# Editing a minibinder against a Streptomyces ACT domain-containing protein

The target was an ACT domain-containing protein from Streptomyces.

Target sequence: MREATSDEQLHRTLTVTLHHNHGTLCRITAVLNSVGVVALTYATTPGGHATAEILVPGANAARAQAKLRRMVDVTDVT

Starting binder sequence: SLEEALIIKMKKKGEDPMEVLNRILKIVEPVSEEIIATFLDKEGVITIVLIGDLDKLTDEDYEELFKIIN

Computed backbone of the complex, before any changes:
């Protein structure tokens, strides 16, 4: 059994795939303003796409995921 | 057009790093063509590496960036 105090149990990484359009990253940061983002990575990828990994408190993960899934440019959140 | 690299690495003590990142992005994302990397780490350090048409940034944009970073 793994220790219950691992960072993954207190925090959740959301993996986001999306179309990169003008202002997409800026909108992500605005949408997640209230969820207590701990860490974030974002990079554009070929074909006008992008990926992000967003570390949030576990208590806020479901809300953060729901907010991201409502964005028009976001294709998947896991 | 001329595409150039913009590299920002900074931490602003006493401010919410997500709000700082959002303020920087409002200025620089509109002129970017490619975001090589944007990181916010657990220490609150912001790293932005992008390629874009930096000639589109106005003097006022650079002044605002300077205020945010410093």
């Amino acid at each position: 059994m793994r220790e219950a105090t691992s960072d993954e149990q207190l925090h959740r990484t959301l993996t986001v795939t999306l179309h990169h359009n003008h202002g997409t990253l800026c909108r992500i940061t605005a949408v997640l303003n209230s969820v207590g983002v701990v860490a974030l990575t974002y990079a554009t990828t070929p074909g006008g796409h992008a990926t992000a990994e967003i570390l949030v408190p576990g208590a806020n993960a479901a809300r953060a995921q729901a907010k991201l899934r409502r964005m028009v440019d976001v294709t998947d959140v896991t | 057009s001329l595409e150039e690299a913009l590299i920002i690495k900074m931490k602003k003590k006493g401010e919410d790093p997500m709000e700082v990142l959002n303020r920087i992005l409002k200025i620089v994302e509109p002129v970017s063509e490619e975001i090589i990397a944007t990181f916010l780490d657990k220490e609150g350090v912001i790293t932005i590496v992008l390629i874009g048409d930096l000639d589109k940034l106005t003097d006022e944009d650079y002044e605002e960036l300077f205020k945010i970073i410093n």

All structures were computer-generated, and the effects on binding were predicted from them rather than measured.

## Trial 1: serine in place of Ile36, aspartate in place of Val49

In the starting binder, Ile36 on the second strand grazed target Ala43, while Val49 on the third had no steady target contact. Carrying both edits, the binder was predicted to bind far better than the starting design, and it became the current lead.

Ser36 settled against target Ala43. The backbone pairing with target Tyr42 passed from binder Thr38 to Ala37, and binder Phe39 moved from target Thr41 to Val37 and Ala39. The strand may have found a more favorable register, although neither edit was tested alone.

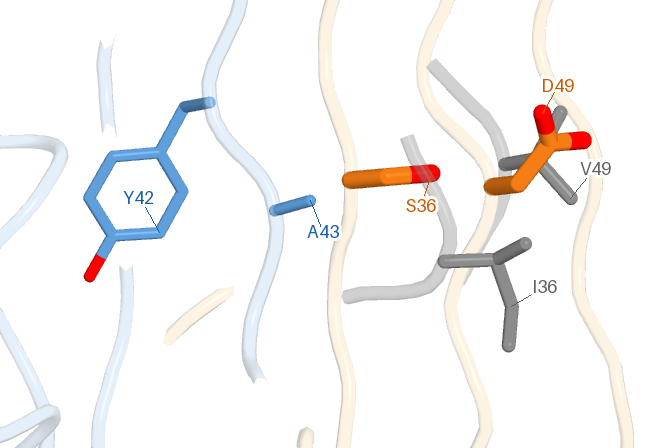
Serine in place of Ile36 and aspartate in place of Val49, with old side chains gray, new ones orange, and target Tyr42 and Ala43 blue. Dashes in these pictures mark polar contacts in a single prediction; a bond that most other predictions lack is treated as absent in the text.

## Trial 2: glutamine in place of Met18, leucine in place of Glu29, alanine in place of Val31

On the binder's first helix, Met18 rested on target Thr29 and Val37, Glu29 hydrogen-bonded to the target backbone from Gly23 to Cys26, and Val31 had no regular partner. This variant was judged likely to bind far less avidly than the current lead.

Gln18 hydrogen-bonded to the backbone of target Leu32 and Val37, but Leu29 only brushed target His22 and Leu25. Binder Asn22 and Lys26 lost contacts with target Cys26. A loosened helix may explain the result, which could not be assigned to one edit.

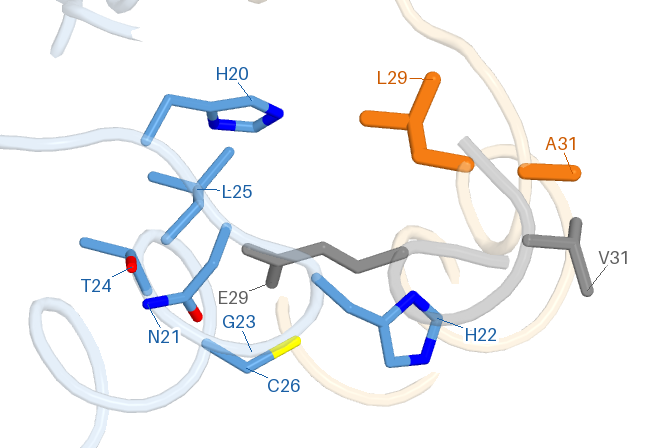
Leucine in place of Glu29 and alanine in place of Val31, with target His20 through Cys26.

## Trial 3: leucine in place of Met18, glutamate in place of Lys26, lysine in place of Asp41

On the binder's helix, Met18 touched target Thr29 and Val37, and Lys26 touched target Cys26. On its second strand, Asp41 lay against target Val38 and paired with its backbone. Following these edits, predicted binding was greatly reduced.

Leu18 retained its partners and added target Leu32, Glu26 scarcely reached target Cys26, and Lys41 kept only the backbone pairing. The charge reversals, each of which weakened a contact, were the likelier cause.

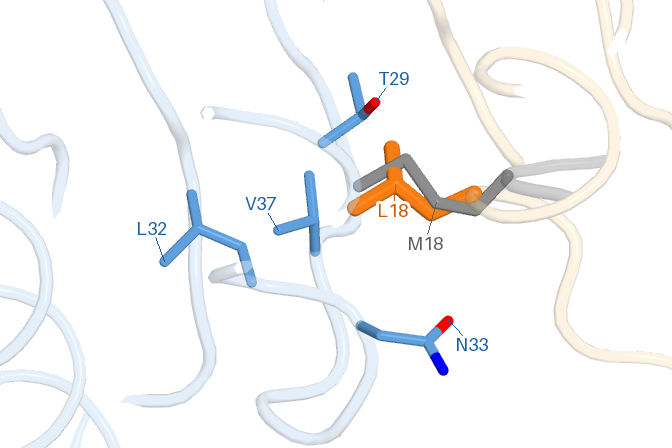
Leucine in place of Met18, with target Thr29, Leu32, Asn33 and Val37.

## Trial 4: alanine in place of Pro30

Pro30, late in the binder's first helix, hydrogen-bonded through its backbone to target His22. Carrying alanine there, the binder was expected to bind worse than the current lead.

Ala30 made only glancing contact with His22. Binder Phe39 also left target Ala39, while binder Thr38 met target Thr41. In this sequence background, proline may have helped position the end of the helix.

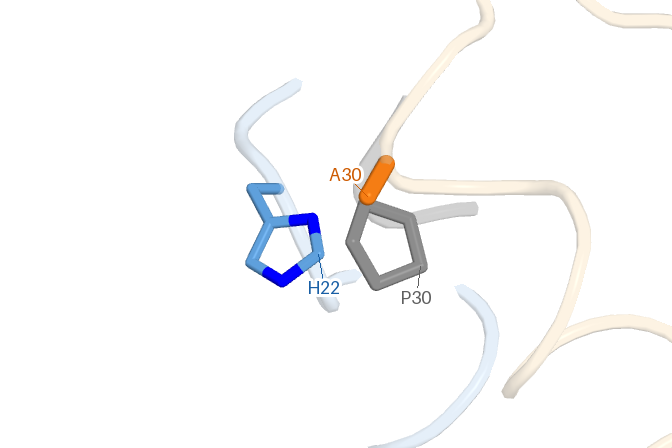
Alanine in place of Pro30, with target His22.

## Trial 5: proline in place of Ile35 and Phe39, tyrosine in place of Leu40

Binder Ile35, in a loop, touched target Tyr42 and hydrogen-bonded to Thr44. On the following strand, Phe39 contacted target Val37, Ala39 and Leu40, pairing with the backbone of the last, while binder Leu40 skimmed target Val38 and Ala39. The variant was predicted to bind far less avidly than the current lead.

No reliable bound arrangement emerged, so new contacts could not be assigned. Proline lacks the amide hydrogen used in strand pairing, and placing it at backbone-paired positions probably disrupted the sheet shared with the target.

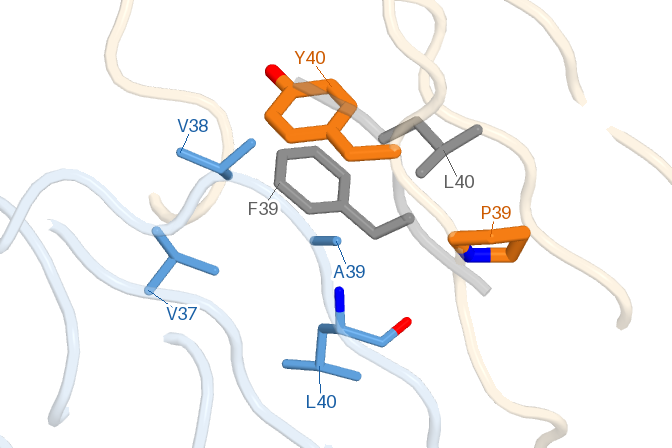
Proline in place of Phe39 and tyrosine in place of binder Leu40, with target Val37 through Leu40.

## Trial 6: leucine in place of Met18

This trial isolated the edit at binder Met18, which lay against target Thr29 and Val37. Following the edit, computed binding was essentially unaltered, and methionine was retained.

Leu18 touched the same residues, suggesting that either nonpolar side chain suited this patch. The result also pointed to the charge reversals as the problem in trial 3.

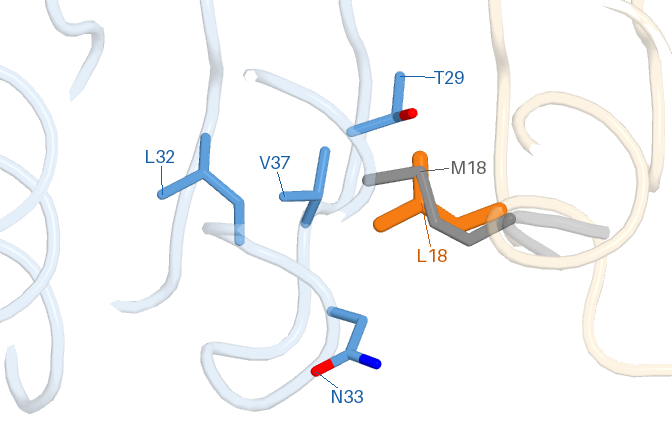
Leucine in place of Met18, with target Thr29, Leu32, Asn33 and Val37.

## Trial 7: arginine in place of Leu25 and Pro30, tyrosine in place of Asp41

Binder Leu25, on the first helix, sat against target Leu25 and Cys26. The backbones of binder Pro30 and Asp41 bonded to target His22 and Val38, respectively. Carrying these edits, the binder was modelled as binding far worse than the current lead.

The binder shifted on the target. Arg25 kept the same neighbors, Arg30 had no stable contact, and Tyr41 paired with target Leu40 instead. Binder Asn22 lost its hydrogen bonds, and Lys26 left target Cys26. A long, charged side chain against a nonpolar patch may have displaced the helix, though any of the edits could have contributed.

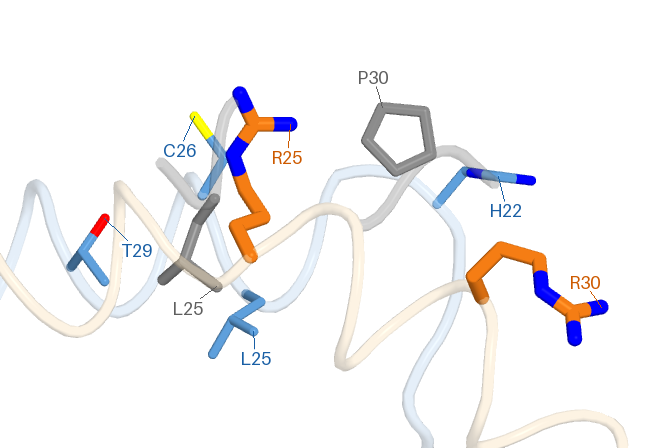
Arginine in place of binder Leu25 and Pro30, with target His22, Leu25, Cys26 and Thr29.

## Trial 8: isoleucine in place of Pro30, glycine in place of Ser36, glutamine in place of Ala37

Binder Pro30 bonded to target His22, while on the second strand Ser36 touched target Ala43 and Ala37 paired with target Tyr42. This variant was expected to bind less avidly than the current lead.

All three new residues made only faint contact. The pairing with Tyr42 disappeared, as did some of binder Glu29's hydrogen bonds. Flexible glycine beside a larger glutamine may have unsettled the strand, but their effects were not separated from that of isoleucine.

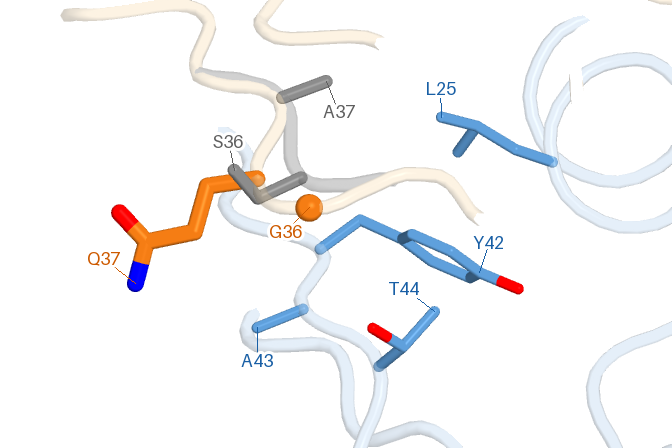
Glutamine in place of Ala37 and glycine in place of Ser36, with target Leu25, Tyr42, Ala43 and Thr44.

## Trial 9: serine in place of Pro17 and Asp55, asparagine in place of Glu34

Binder Glu34, in the loop before the second strand, lightly touched target Thr44. Neither Pro17 in the first helix nor Asp55 in a later loop contacted the target consistently. Following these edits, predicted binding was enhanced, and the variant became the current lead.

Asn34 formed a hydrogen bond to target Thr44, while neither serine found a partner. The shorter, neutral amide may have suited the threonine better, although indirect effects of the serines could not be excluded.

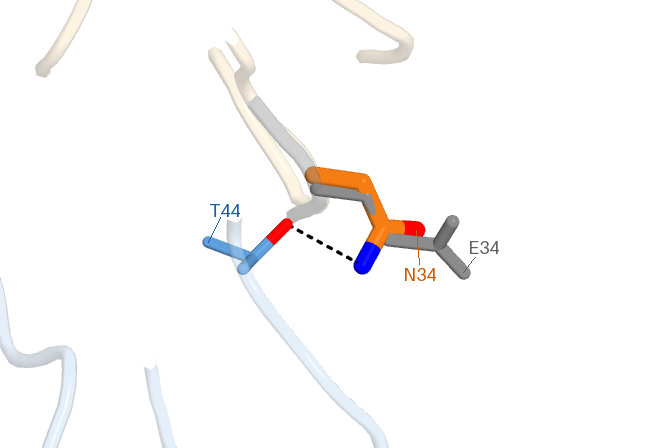
Asparagine in place of Glu34, with target Thr44.

## Trial 10: aspartate in place of Glu29

Binder Glu29 hydrogen-bonded to the backbone of target Gly23 through Cys26, at the start of a helix, where exposed amides commonly attract carboxylates. Carrying aspartate, the binder was predicted to bind like the current lead, which was kept.

The shorter Asp29 bonded only to target Gly23. The wider network therefore seemed to contribute less than its extent suggested.

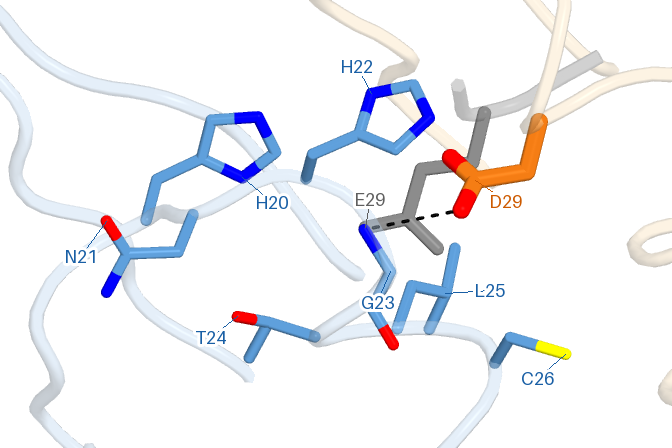
Aspartate in place of Glu29, with target His20 through Cys26.

## Trial 11: alanine in place of Pro30

In the current lead, which now included the edits of trial 9, binder Pro30 rested against target His22. The alanine variant was predicted to bind more avidly, and it became the current lead.

Ala30 had no lasting target contact, and binder Glu29 lost part of its network, but binder Asn34 gained a hydrogen bond to target His20. Removing proline may have let the loop adjust in a way that helped only with asparagine at position 34. That would fit the opposite outcome in trial 4.

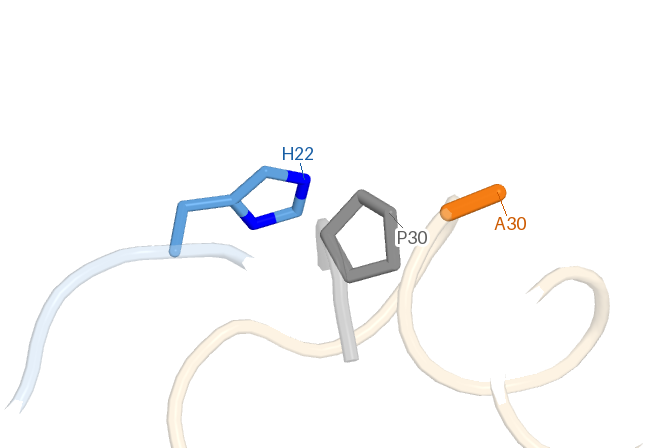
Alanine in place of Pro30, with target His22.

## Trial 12: histidine in place of Asn22, proline in place of Asp41

Asn22, on the binder's first helix, hydrogen-bonded to target Thr29 and the backbone of Cys26. Binder Asp41 paired with target Val38. Following both edits, modelled binding was reduced.

His22 preserved the hydrogen bonds, whereas Pro41 touched Val38 without pairing with it. Binder Asp16 also lost hold of target Asn33 and Ser34, and Met18 of target Leu32. Proline's missing amide hydrogen was a plausible cause, though this edit was not tested alone.

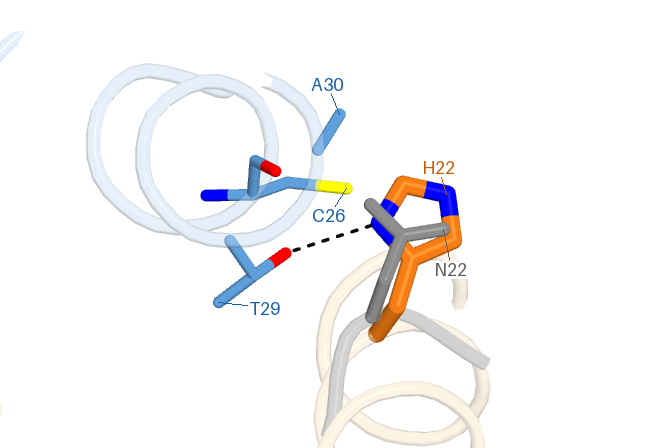
Histidine in place of Asn22, with target Cys26, Thr29 and Ala30.

## Trial 13: tyrosine in place of Leu21

Leu21, on the binder's first helix, leaned on target Thr29. Carrying tyrosine there, the binder was expected to bind worse than the current lead.

Tyr21 still touched Thr29, and contacts were gained elsewhere, so the contacts did not explain the decline. A rigid ring may have fitted this space less well than leucine.

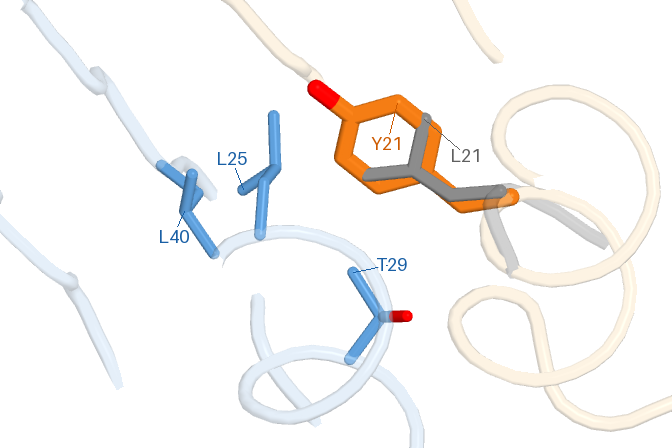
Tyrosine in place of Leu21, with target Leu25, Thr29 and Leu40.

## Trial 14: histidine in place of Leu21

The same binder leucine, beside target Thr29, was replaced with a smaller ring than tyrosine's. The histidine variant was predicted to bind less avidly than the current lead.

His21 also kept the Thr29 contact, and again no lost contact accounted for the result. Together, the two trials suggested a preference for an aliphatic side chain over a ring bearing polar groups.

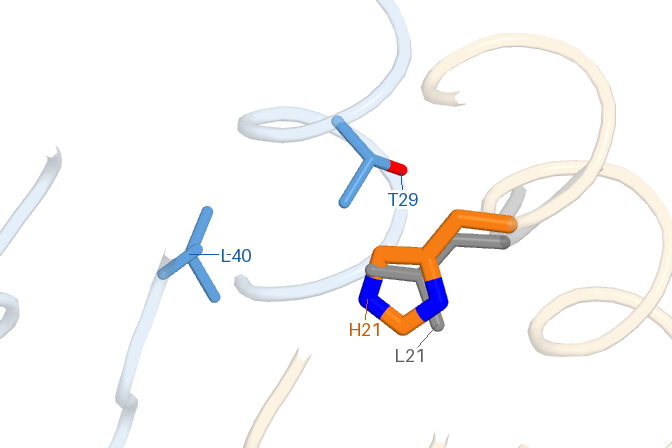
Histidine in place of Leu21, with target Thr29 and Leu40.

## Trial 15: tyrosine in place of Phe39

Phe39, on the binder's second strand, covered target Val37 through Leu40 and paired with the Leu40 backbone. Following the edit, computed binding was reduced.

Tyr39 kept the pairing but lost contact with target Val38 and Ala39, and binder Asp16 and Met18 also lost contacts. The added hydroxyl was probably hard to accommodate on this nonpolar surface.

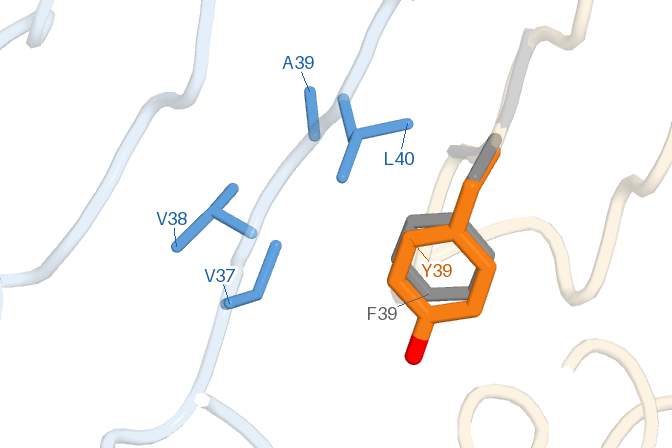
Tyrosine in place of Phe39, with target Val37 through Leu40.

## Trial 16: tyrosine in place of Asn22, methionine in place of Glu29

Binder Asn22 hydrogen-bonded to target Cys26 and Thr29, while Glu29 by now only grazed target His22, Gly23, Leu25 and Cys26. Carrying both edits, the binder was predicted to bind like the current lead, and neither was adopted.

Tyr22 lay against target Cys26 and Ala30. Met29 contacted target Gly23 and Leu25 and bonded through its backbone to His22. The added surface contact may have offset the lost hydrogen bonds.

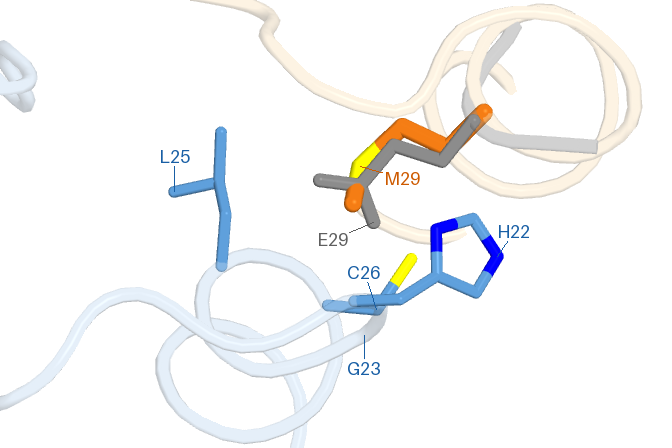
Methionine in place of Glu29, with target His22, Gly23, Leu25 and Cys26.

## The resulting design

The best design overall came from trial 11 and was predicted to bind far better than the starting binder, with a confidently modelled interface. It carried serine in place of Pro17, Ile36 and Asp55, alanine in place of Pro30, asparagine in place of Glu34, and aspartate in place of Val49.

Final binder sequence: SLEEALIIKMKKKGEDSMEVLNRILKIVEAVSENISATFLDKEGVITIDLIGDLSKLTDEDYEELFKIIN

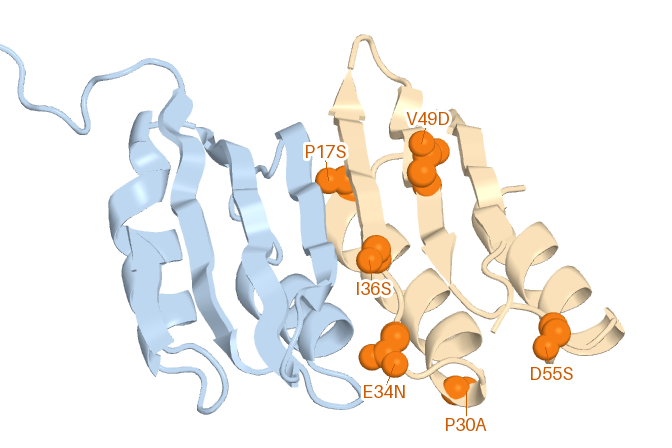
The final complex, with the target pale blue, the binder pale orange, and side chains that differ from the start as orange spheres.

## What the predictions favored

The predictions favored a binder strand paired with the target's strand, joining binder Ala37, Phe39 and Asp41 to target Tyr42, Leu40 and Val38, respectively. Phenylalanine suited the nonpolar surface there better than tyrosine. Nearby, a small serine at binder position 36 and a hydrogen-bonding asparagine at 34 accompanied gains, though neither was isolated. Alanine at 30 helped only in the background containing Asn34, Ser17 and Ser55.

The binder's first helix carried most of the remaining interface, against target Leu25, Cys26, Thr29, Leu32 and Val37, with binder Asp16 reaching target Asn33 and Ser34. Favored binders had methionine or leucine at 18, leucine at 21 and 25, and lysine at 26. Asn22 and Glu29 were more adaptable, as aspartate at 29, or tyrosine at 22 together with methionine at 29, left predicted binding similar.

The predictions argued against polar rings at binder positions 21 and 39. On the weaker evidence of combined edits, they also argued against proline at backbone-paired positions, glycine at 36 with glutamine at 37, glutamine at 18 with leucine at 29, arginine at 25 and 30, and charge reversals at 26 and 41.